# Side-chain replacements in a minibinder for ribosomal protein bS20

The target is the small ribosomal subunit protein bS20 from a Planctomycetota bacterium.

Target sequence: MANSLQAKKRIRQNEKSRLRNKGAKSEIKTLTKKFHSMVESQDKAGAESAFQELSSCLDKAAKNNLYHRNNIARQKSTIAGLLAGLNG

Starting minibinder: QSFKSELNELMIGLMEEALESDLGEELDETYDELRREINEVKNRSSRLSEEEQEEALERLRRQAEDFAREVEEYREEEDREFEEDDEDQ

This is the structural model for those sequences.
Amino acid sequence: MANSLQAKKRIRQNEKSRLRNKGAKSEIKTLTKKFHSMVESQDKAGAESAFQELSSCLDKAAKNNLYHRNNIARQKSTIAGLLAGLNG
Amino acid sequence: QSFKSELNELMIGLMEEALESDLGEELDETYDELRREINEVKNRSSRLSEEEQEEALERLRRQAEDFAREVEEYREEEDREFEEDDEDQ
């Protein structure tokens, strides 16, 4: 049976993860909107820069177990496809 | 707004929904199928009449709305399960 100290450690780790997750989700949402705006305006250089920022943020989220790695791989494929539509 | 731009907007919307709740395995196939279909429509867009484009877009929008509802139901089930665990204590 787990002792009281292990239970308290688990609770503190869950709360820390929850706060980090909220901040990371907010950042991803902001970068997604930035990327979409650059693609919509046909701003190729801006879209490439936003893609790199968003992709890095998604990779970090996968490392921190905020999202399952398969979900992140899907989203990276999605934004890469949108960027490729600009590049030809 | 061009047809391809509207399809891109749908794709971004799907991405945002998938990231809102970190889809369970139950929604993975639905997401992938819808993404694939949007890409197929985009690839054949030059062969579609304006009427065919509008019909495809209307259908895909409805499917995206259905997907968004499934994600919301999935998120609500997770919240309910969390609350029930608390009540068992």
């Amino acid at each position: 049976m787990a002792n009281s100290l292990q239970a308290k450690k688990r609770i503190r780790q869950n709360e820390k993860s929850r706060l980090r997750n909220k901040g990371a989700k907010s950042e991803i949402k902001t970068l997604t909107k930035k990327f979409h705006s650059m693609v919509e305006s046909q701003d190729k250089a801006g879209a490439e820069s936003a893609f790199q920022e968003l992709s890095s943020c998604l990779d970090k989220a996968a490392k921190n177990n905020l999202y399952h790695r398969n979900n992140i791989a899907r989203q990276k494929s999605t934004i890469a496809g949108l960027l490729a539509g600009l590049n030809g | 707004q061009s047809f391809k731009s509207e399809l891109n907007e749908l794709m971004i919307g799907l991405m945002e929904e998938a990231l809102e709740s970190d889809l369970g395995e139950e929604l993975d196939e639905t997401y992938d199928e819808l993404r694939r279909e949007i890409n197929e429509v985009k690839n054949r867009s030059s062969r579609l009449s304006e009427e065919e484009q509008e019909e495809a877009l209307e259908r895909l929008r409805r499917q995206a709305e259905d997907f968004a509802r499934e994600v919301e139901e999935y998120r609500e089930e997770e919240d309910r399960e969390f609350e029930e665990d608390d009540e068992d204590q």

All structures and binding effects described here are computed predictions, not experimental measurements.

## D22W/D28Q

Asp22, in the loop after the binder's first helix, lies against the target's Tyr67 and hydrogen-bonds to Asn71 and the backbone of His68. Asp28, in the binder's second helix, forms a salt bridge with target Arg74.

Replacing them with tryptophan and glutamine brings a large predicted loss, and the starting design remains the running best. The variant cannot be placed reliably on the target, so its contacts are unknown. Losing either acid could be responsible, as could the bulk of tryptophan.

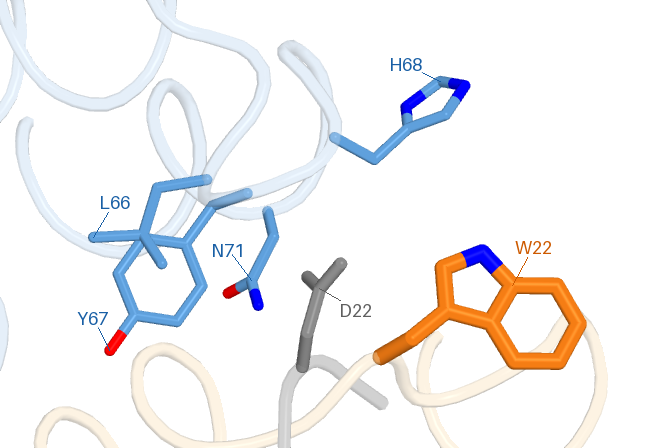
D22W laid onto the earlier design's pose near target Leu66, Tyr67, His68 and Asn71, with the old side chain gray, the new one orange and target residues blue. Dashes in these pictures mark polar contacts in a single prediction; only those that persist from model to model count as bonds in the text.

## A18K

Ala18, in the binder's first helix, hydrogen-bonds through its backbone to target Asn71. With lysine here, the design is a far poorer predicted binder.

The backbone bond survives, but the binder shifts on the target. A long, charged side chain probably fits badly where the two proteins approach so closely.

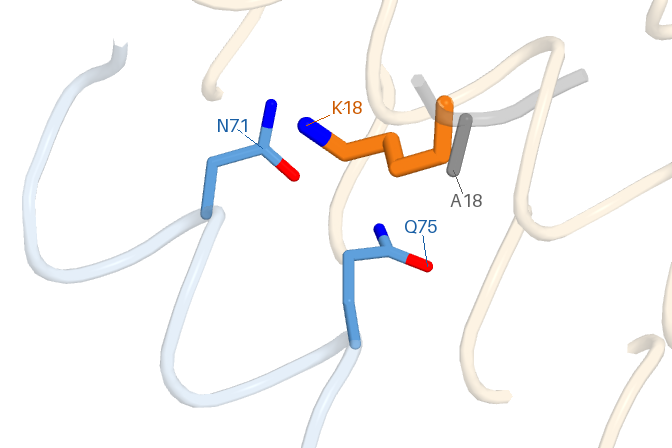
A18K beside target Asn71 and Gln75.

## Y31E

The binder's Tyr31, in the second helix, rests against target Arg74 and Gln75 and hydrogen-bonds to Gln75 and Thr78. Its replacement by glutamate is predicted to stabilize the complex, and the variant becomes the running best.

Glu31 keeps a hydrogen bond to Gln75 and forms a salt bridge with Arg74. The charge pairing appears to outweigh the loss of the ring, its bond to Thr78 and a bond from binder Arg35 to the Arg74 backbone.

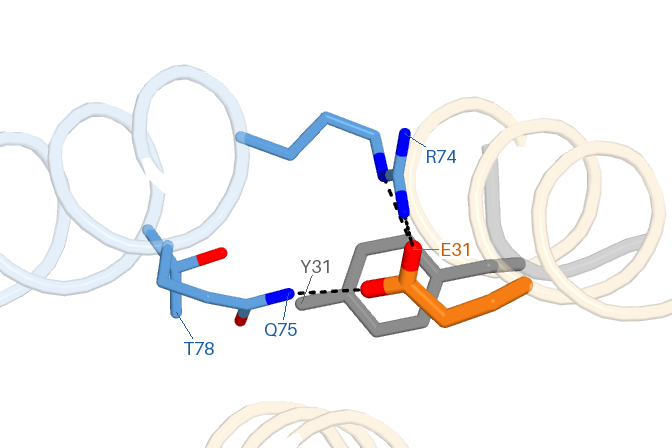
Y31E with target Arg74, Gln75 and Thr78.

## M15S/R35V

In the running best, Met15 of the first helix reaches target Thr32, Leu54, Gln75 and Ile79, while binder Arg35 hydrogen-bonds to target Ser77. Serine and valine in their places are expected to hurt badly.

Ser15 hydrogen-bonds to Gln75 but gives up the methionine's nonpolar contacts, and Val35 leans against Arg74. The binder moves, making new contacts with target His36 and Ile28, and its Glu31 loses the bond to Gln75. An underfilled hydrophobic site is a plausible cause, although the effects of the two replacements cannot be separated.

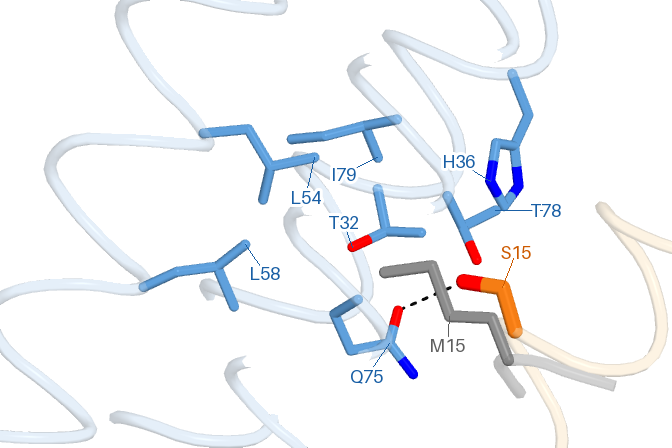
M15S among target Thr32, His36, Leu54, Leu58, Gln75, Thr78 and Ile79.

## E31Q/R35L

This variant puts glutamine in place of binder Glu31, which pairs with target Arg74 and bonds to Gln75, and leucine in place of binder Arg35, the partner of target Ser77. The combination is predicted to be harmful.

Gln31 hydrogen-bonds to both Arg74 and Gln75 but cannot form a salt bridge. Leu35 touches Arg74 and makes no bond to Ser77, and binder Met15 loses contact with target Leu54. The result is consistent with a preference for negative charge at position 31, though the leucine may also contribute.

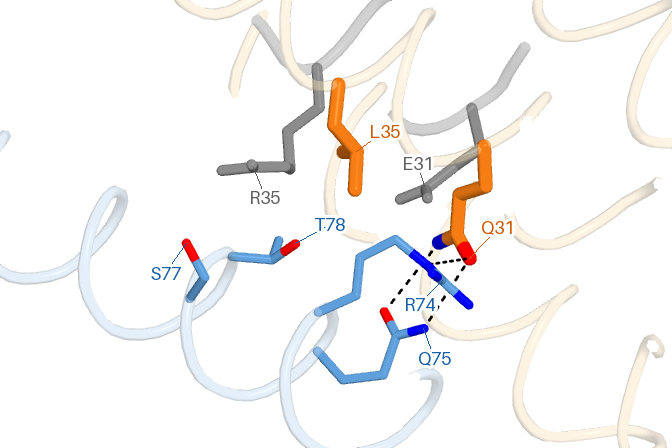
E31Q/R35L near target Arg74, Gln75, Ser77 and Thr78.

## N39F

Asn39, farther along the binder's second helix, makes no lasting contact with the target. Phenylalanine here yields a predicted gain and is carried forward with Glu31.

The ring settles against target Thr78 and Gly81. Because glycine has no side chain, it leaves an open patch on a helix, and covering that patch with a flat, nonpolar group probably accounts for the improvement.

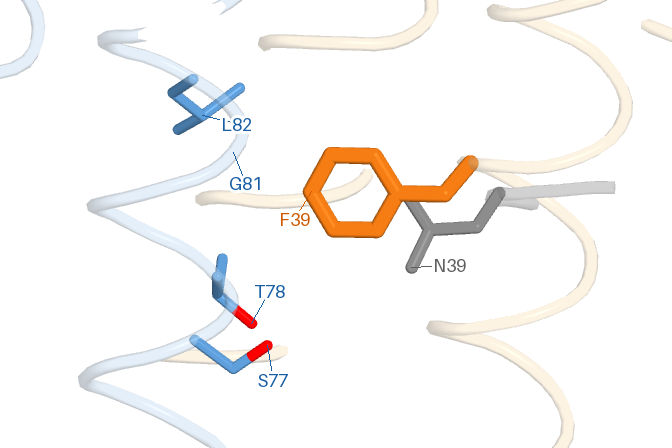
N39F beside target Ser77, Thr78, Gly81 and Leu82.

## A18N

Binder Ala18, whose backbone bonds to target Asn71, now becomes asparagine. The replacement is predicted to destabilize the complex severely.

Asn18 still hydrogen-bonds to Asn71, but binder Glu31 loses its bond to target Gln75. New contacts, including a salt bridge from binder Asp79 to target Arg18, do not compensate. As with lysine, the likely difficulty is a side chain too large for the site.

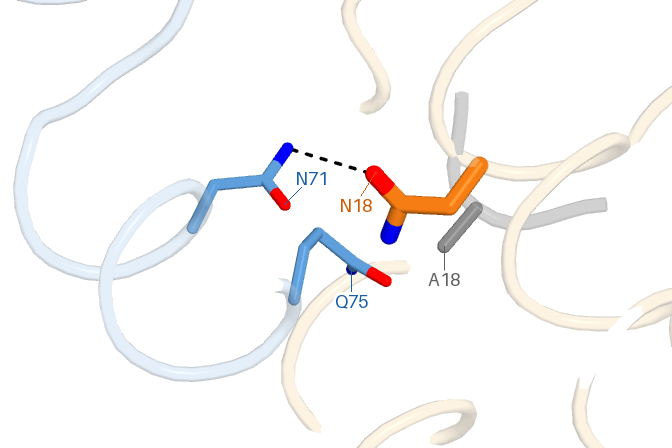
A18N with target Asn71 and Gln75.

## E16R

Glu16, in the binder's first helix, lies against target Thr32. Reversing its charge with arginine makes the design a poorer predicted binder.

Arg16 finds no stable partner, and the contacts of binder Met15 with target Leu54 and of binder Arg35 with target Ser77 disappear. Positive charge may be unwelcome near this lysine-rich target helix, although no direct repulsion appears among the contacts.

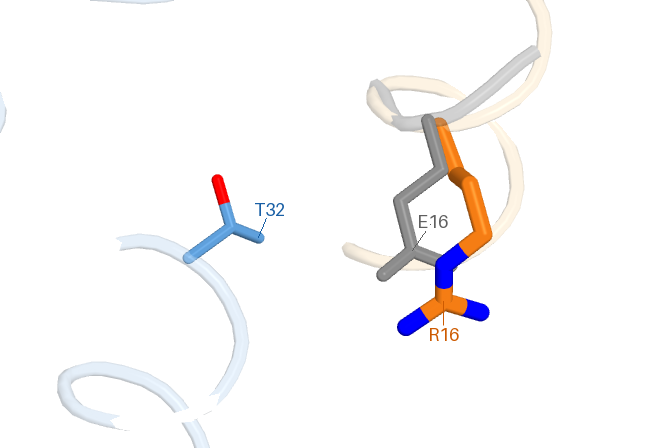
E16R next to target Thr32.

## I12F/E87D

Ile12, in the binder's first helix, touches target Thr32, His36 and Leu82, whereas Glu87, at the end of the third helix, has no regular contact with the target. Replacing them with phenylalanine and aspartate is predicted to be helpful, and both enter the running best.

Phe12 retains the isoleucine's partners and also reaches target Phe35, while Asp87 stays out of the interface. Binder Leu19 gains target Leu58, and Met15 loses Leu54. Binder Glu9 now hydrogen-bonds to His36 but sits close to the like-charged target Glu40. Fuller packing by the aromatic ring is the likelier explanation, but neither replacement is tested alone.

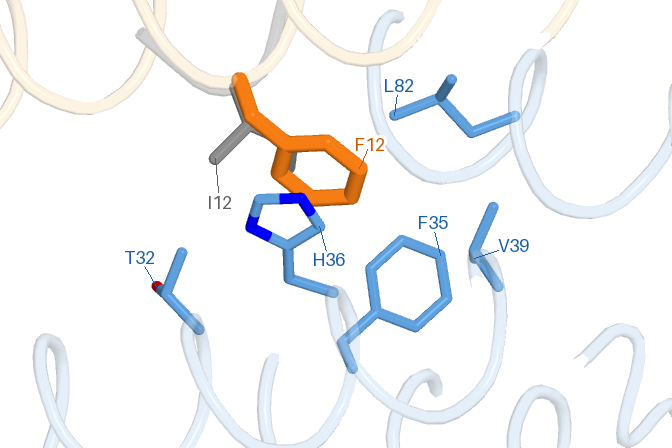
I12F among target Thr32, Phe35, His36, Val39 and Leu82.

## A18N, a second time

Asparagine again replaces binder Ala18, the backbone partner of target Asn71, this time in the design containing Phe12 and Asp87. The predicted loss is once more large.

A hydrogen bond to Asn71 remains, and binder Met15 picks up target Thr78. However, binder Leu19 parts from target Leu58 and Gln75, and binder Glu20 loses a backbone bond to target Lys25. The disturbed contacts differ between the two designs, but both results suggest that position 18 has little room to spare.

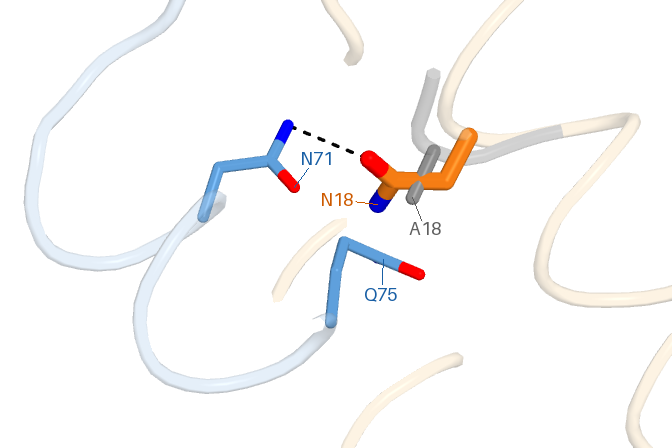
A18N in the later design, beside target Asn71 and Gln75.

## E9N

The binder's Glu9 hydrogen-bonds to target His36 and lies near the negative charge of target Glu40. Asparagine is predicted to be harmless here, with no clear benefit, so the running best keeps glutamate.

Asn9 hydrogen-bonds to both His36 and Glu40. Exchanging a repulsion for a hydrogen bond looks favorable, but such interactions may count for little at the edge of an interface, where water competes for them.

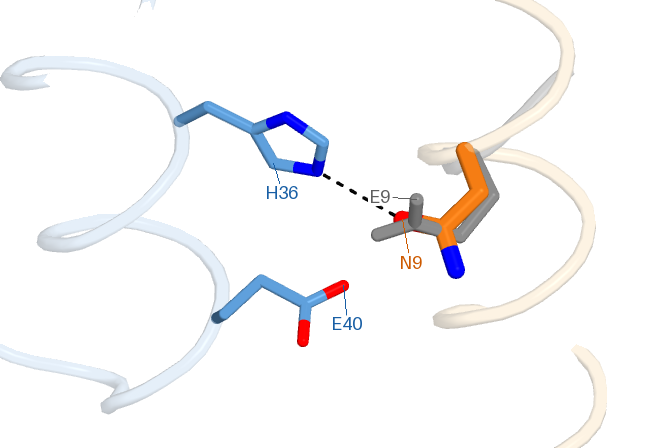
E9N with target His36 and Glu40.

## M15L

Binder Met15, which now touches target Thr32, Gln75 and Ile79, is replaced by leucine. Despite the similar size and hydrophobicity, the variant is a much poorer predicted binder.

Leu15 keeps Gln75 and Ile79 but misses Thr32. Binder Asp28 loses its salt bridge with target Arg74, and binder Arg35 moves from Ser77 to Thr78, close to the positive charge of Arg74. The site seems to need methionine's reach and flexibility, which both leucine and the earlier serine lack.

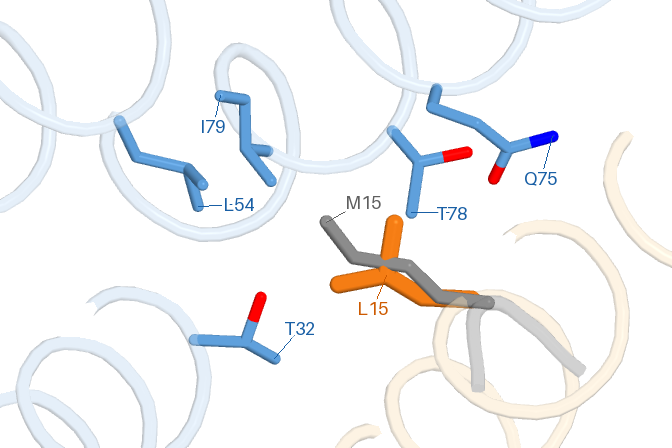
M15L among target Thr32, Leu54, Gln75, Thr78 and Ile79.

## F39Y

Tyrosine adds a hydroxyl group to binder Phe39, the ring that covers target Thr78 and Gly81. This is expected to hurt considerably.

Tyr39 hydrogen-bonds to the target backbone at Ser77 and Thr78, and the earlier packing is gone. Contacts of binder Met11 with target Leu82 and of binder Asp22 with target Tyr67 also lapse. Satisfying the hydroxyl probably pulls the ring from its seat, which suggests that this patch prefers a purely nonpolar group.

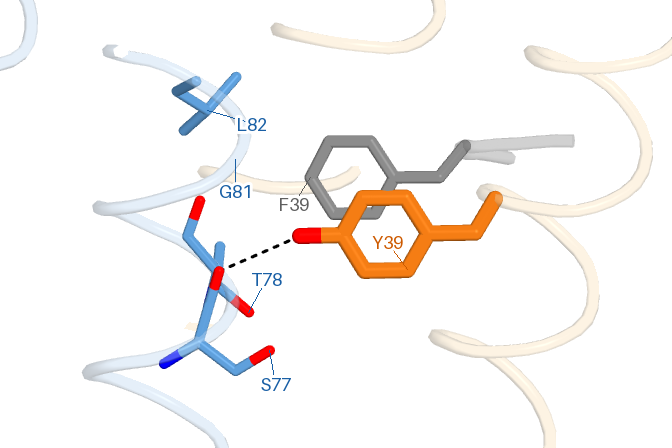
F39Y near target Ser77, Thr78, Gly81 and Leu82.

## R44E

Arg44, in the binder's second helix, does not engage the target. Reversing its charge with glutamate gives neither a predicted gain nor a loss, and the running best is unchanged.

Glu44 has no target partner either. Unlike position 16, this one is presumably too far from the interface for its charge to matter.

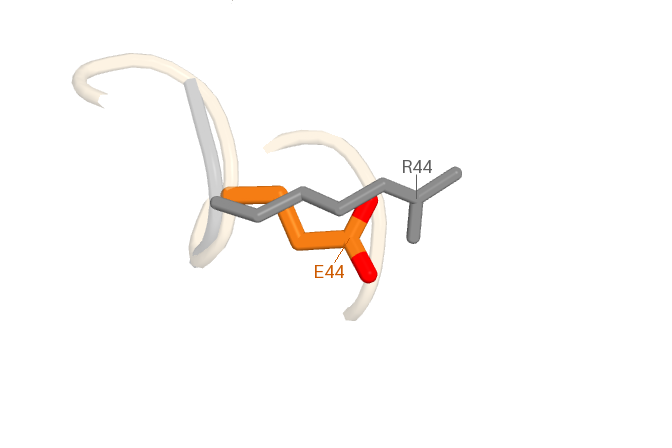
R44E, with the old binder laid onto the new pose and no target residue close enough to be drawn.

## L10V/K42W

Leu10, in the binder's first helix, has no persistent target contact, and Lys42, in the second, only grazes target Leu82 and Gly85. Together, valine and tryptophan at these positions are predicted to destabilize the complex strongly.

Val10 stays clear of the target, and Trp42 merely brushes Gly85. Far from both, binder Asp22 loses its contact with target His68 and its bond to Asn71. The local contacts do not explain so large an effect, and either replacement could be the cause.

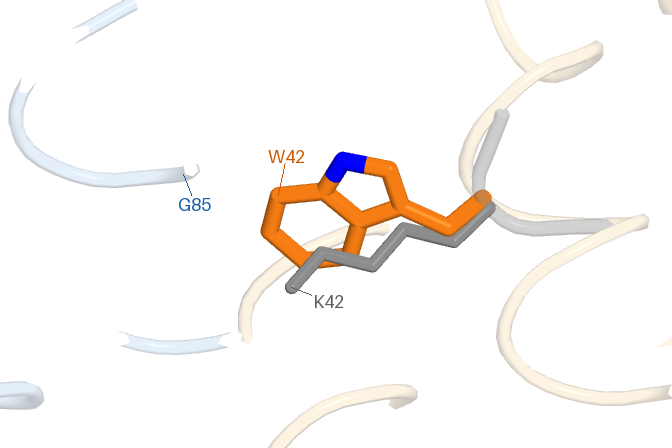
K42W near target Gly85, with the old binder laid onto the new pose.

## N8E

Binder Asn8, early in the first helix, rests against target Leu82. Changing it to glutamate results in a predicted loss.

Glu8 touches the same leucine, so the contacts offer no direct explanation. One possibility is the cost of holding an unpaired charge against a nonpolar surface.

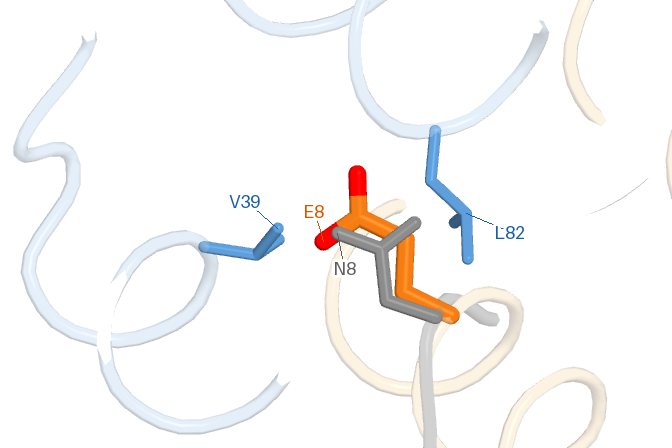
N8E beside target Val39 and Leu82.

## S21A

Ser21, in the loop following the binder's first helix, makes only glancing contact with target Lys25 and Tyr67. Alanine in its place is predicted to be harmful.

Ala21 loses touch with the target, and the neighboring hydrogen bonds rearrange. Binder Asp22 gains one to target His68, and the backbone of binder Leu23 bonds to Asn71 and Arg74. Meanwhile, the backbone bonds from binder Leu19 to Tyr67 and from Glu20 to Lys25 break. The serine hydroxyl may help to set the shape of the loop.

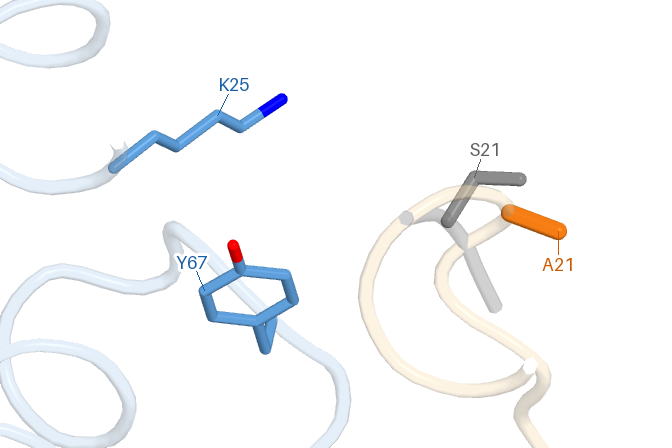
S21A with target Lys25 and Tyr67.

## The final design

The best design overall carries I12F/Y31E/N39F/E87D. It is a far better predicted binder than the starting design, and its interface is modelled with confidence.

Final sequence: QSFKSELNELMFGLMEEALESDLGEELDETEDELRREIFEVKNRSSRLSEEEQEEALERLRRQAEDFAREVEEYREEEDREFEEDDDDQ

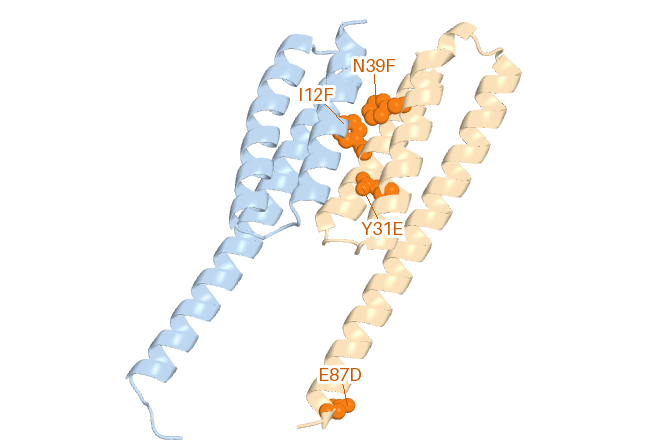
The whole final complex, with the target pale blue, the binder pale orange and the side chains that differ from the start shown as orange spheres.

## What bS20 wants from a binder

The predictions favor a largely nonpolar face on the binder's first helix. Phenylalanine at position 12 reaches target Thr32, Phe35, His36 and Leu82, and a flexible methionine at 15 spans Thr32, Gln75 and Ile79. Binder Met11 and Leu19 extend this face, although neither is varied here. On the second helix, phenylalanine at 39 suits the patch at target Thr78 and Gly81.

Beside this core, the predictions favor acidic partners for target Arg74, with glutamate at binder position 31 joining Asp28. The binder's loop appears best left with Ser21 and with Asp22, which bonds to target His68 and Asn71. Binder Arg35 supplies a bond to target Ser77, but the evidence for keeping Asp22, Asp28 and Arg35 comes only from paired replacements.

The predictions argue against enlarging binder Ala18, shortening or branching Met15, adding a hydroxyl to Phe39, and placing a negative charge at position 8 or a positive one at 16. Positions 9 and 44 tolerate the replacements tried. A new hydrogen bond is no assurance of a predicted gain, especially when it comes at the expense of close nonpolar packing.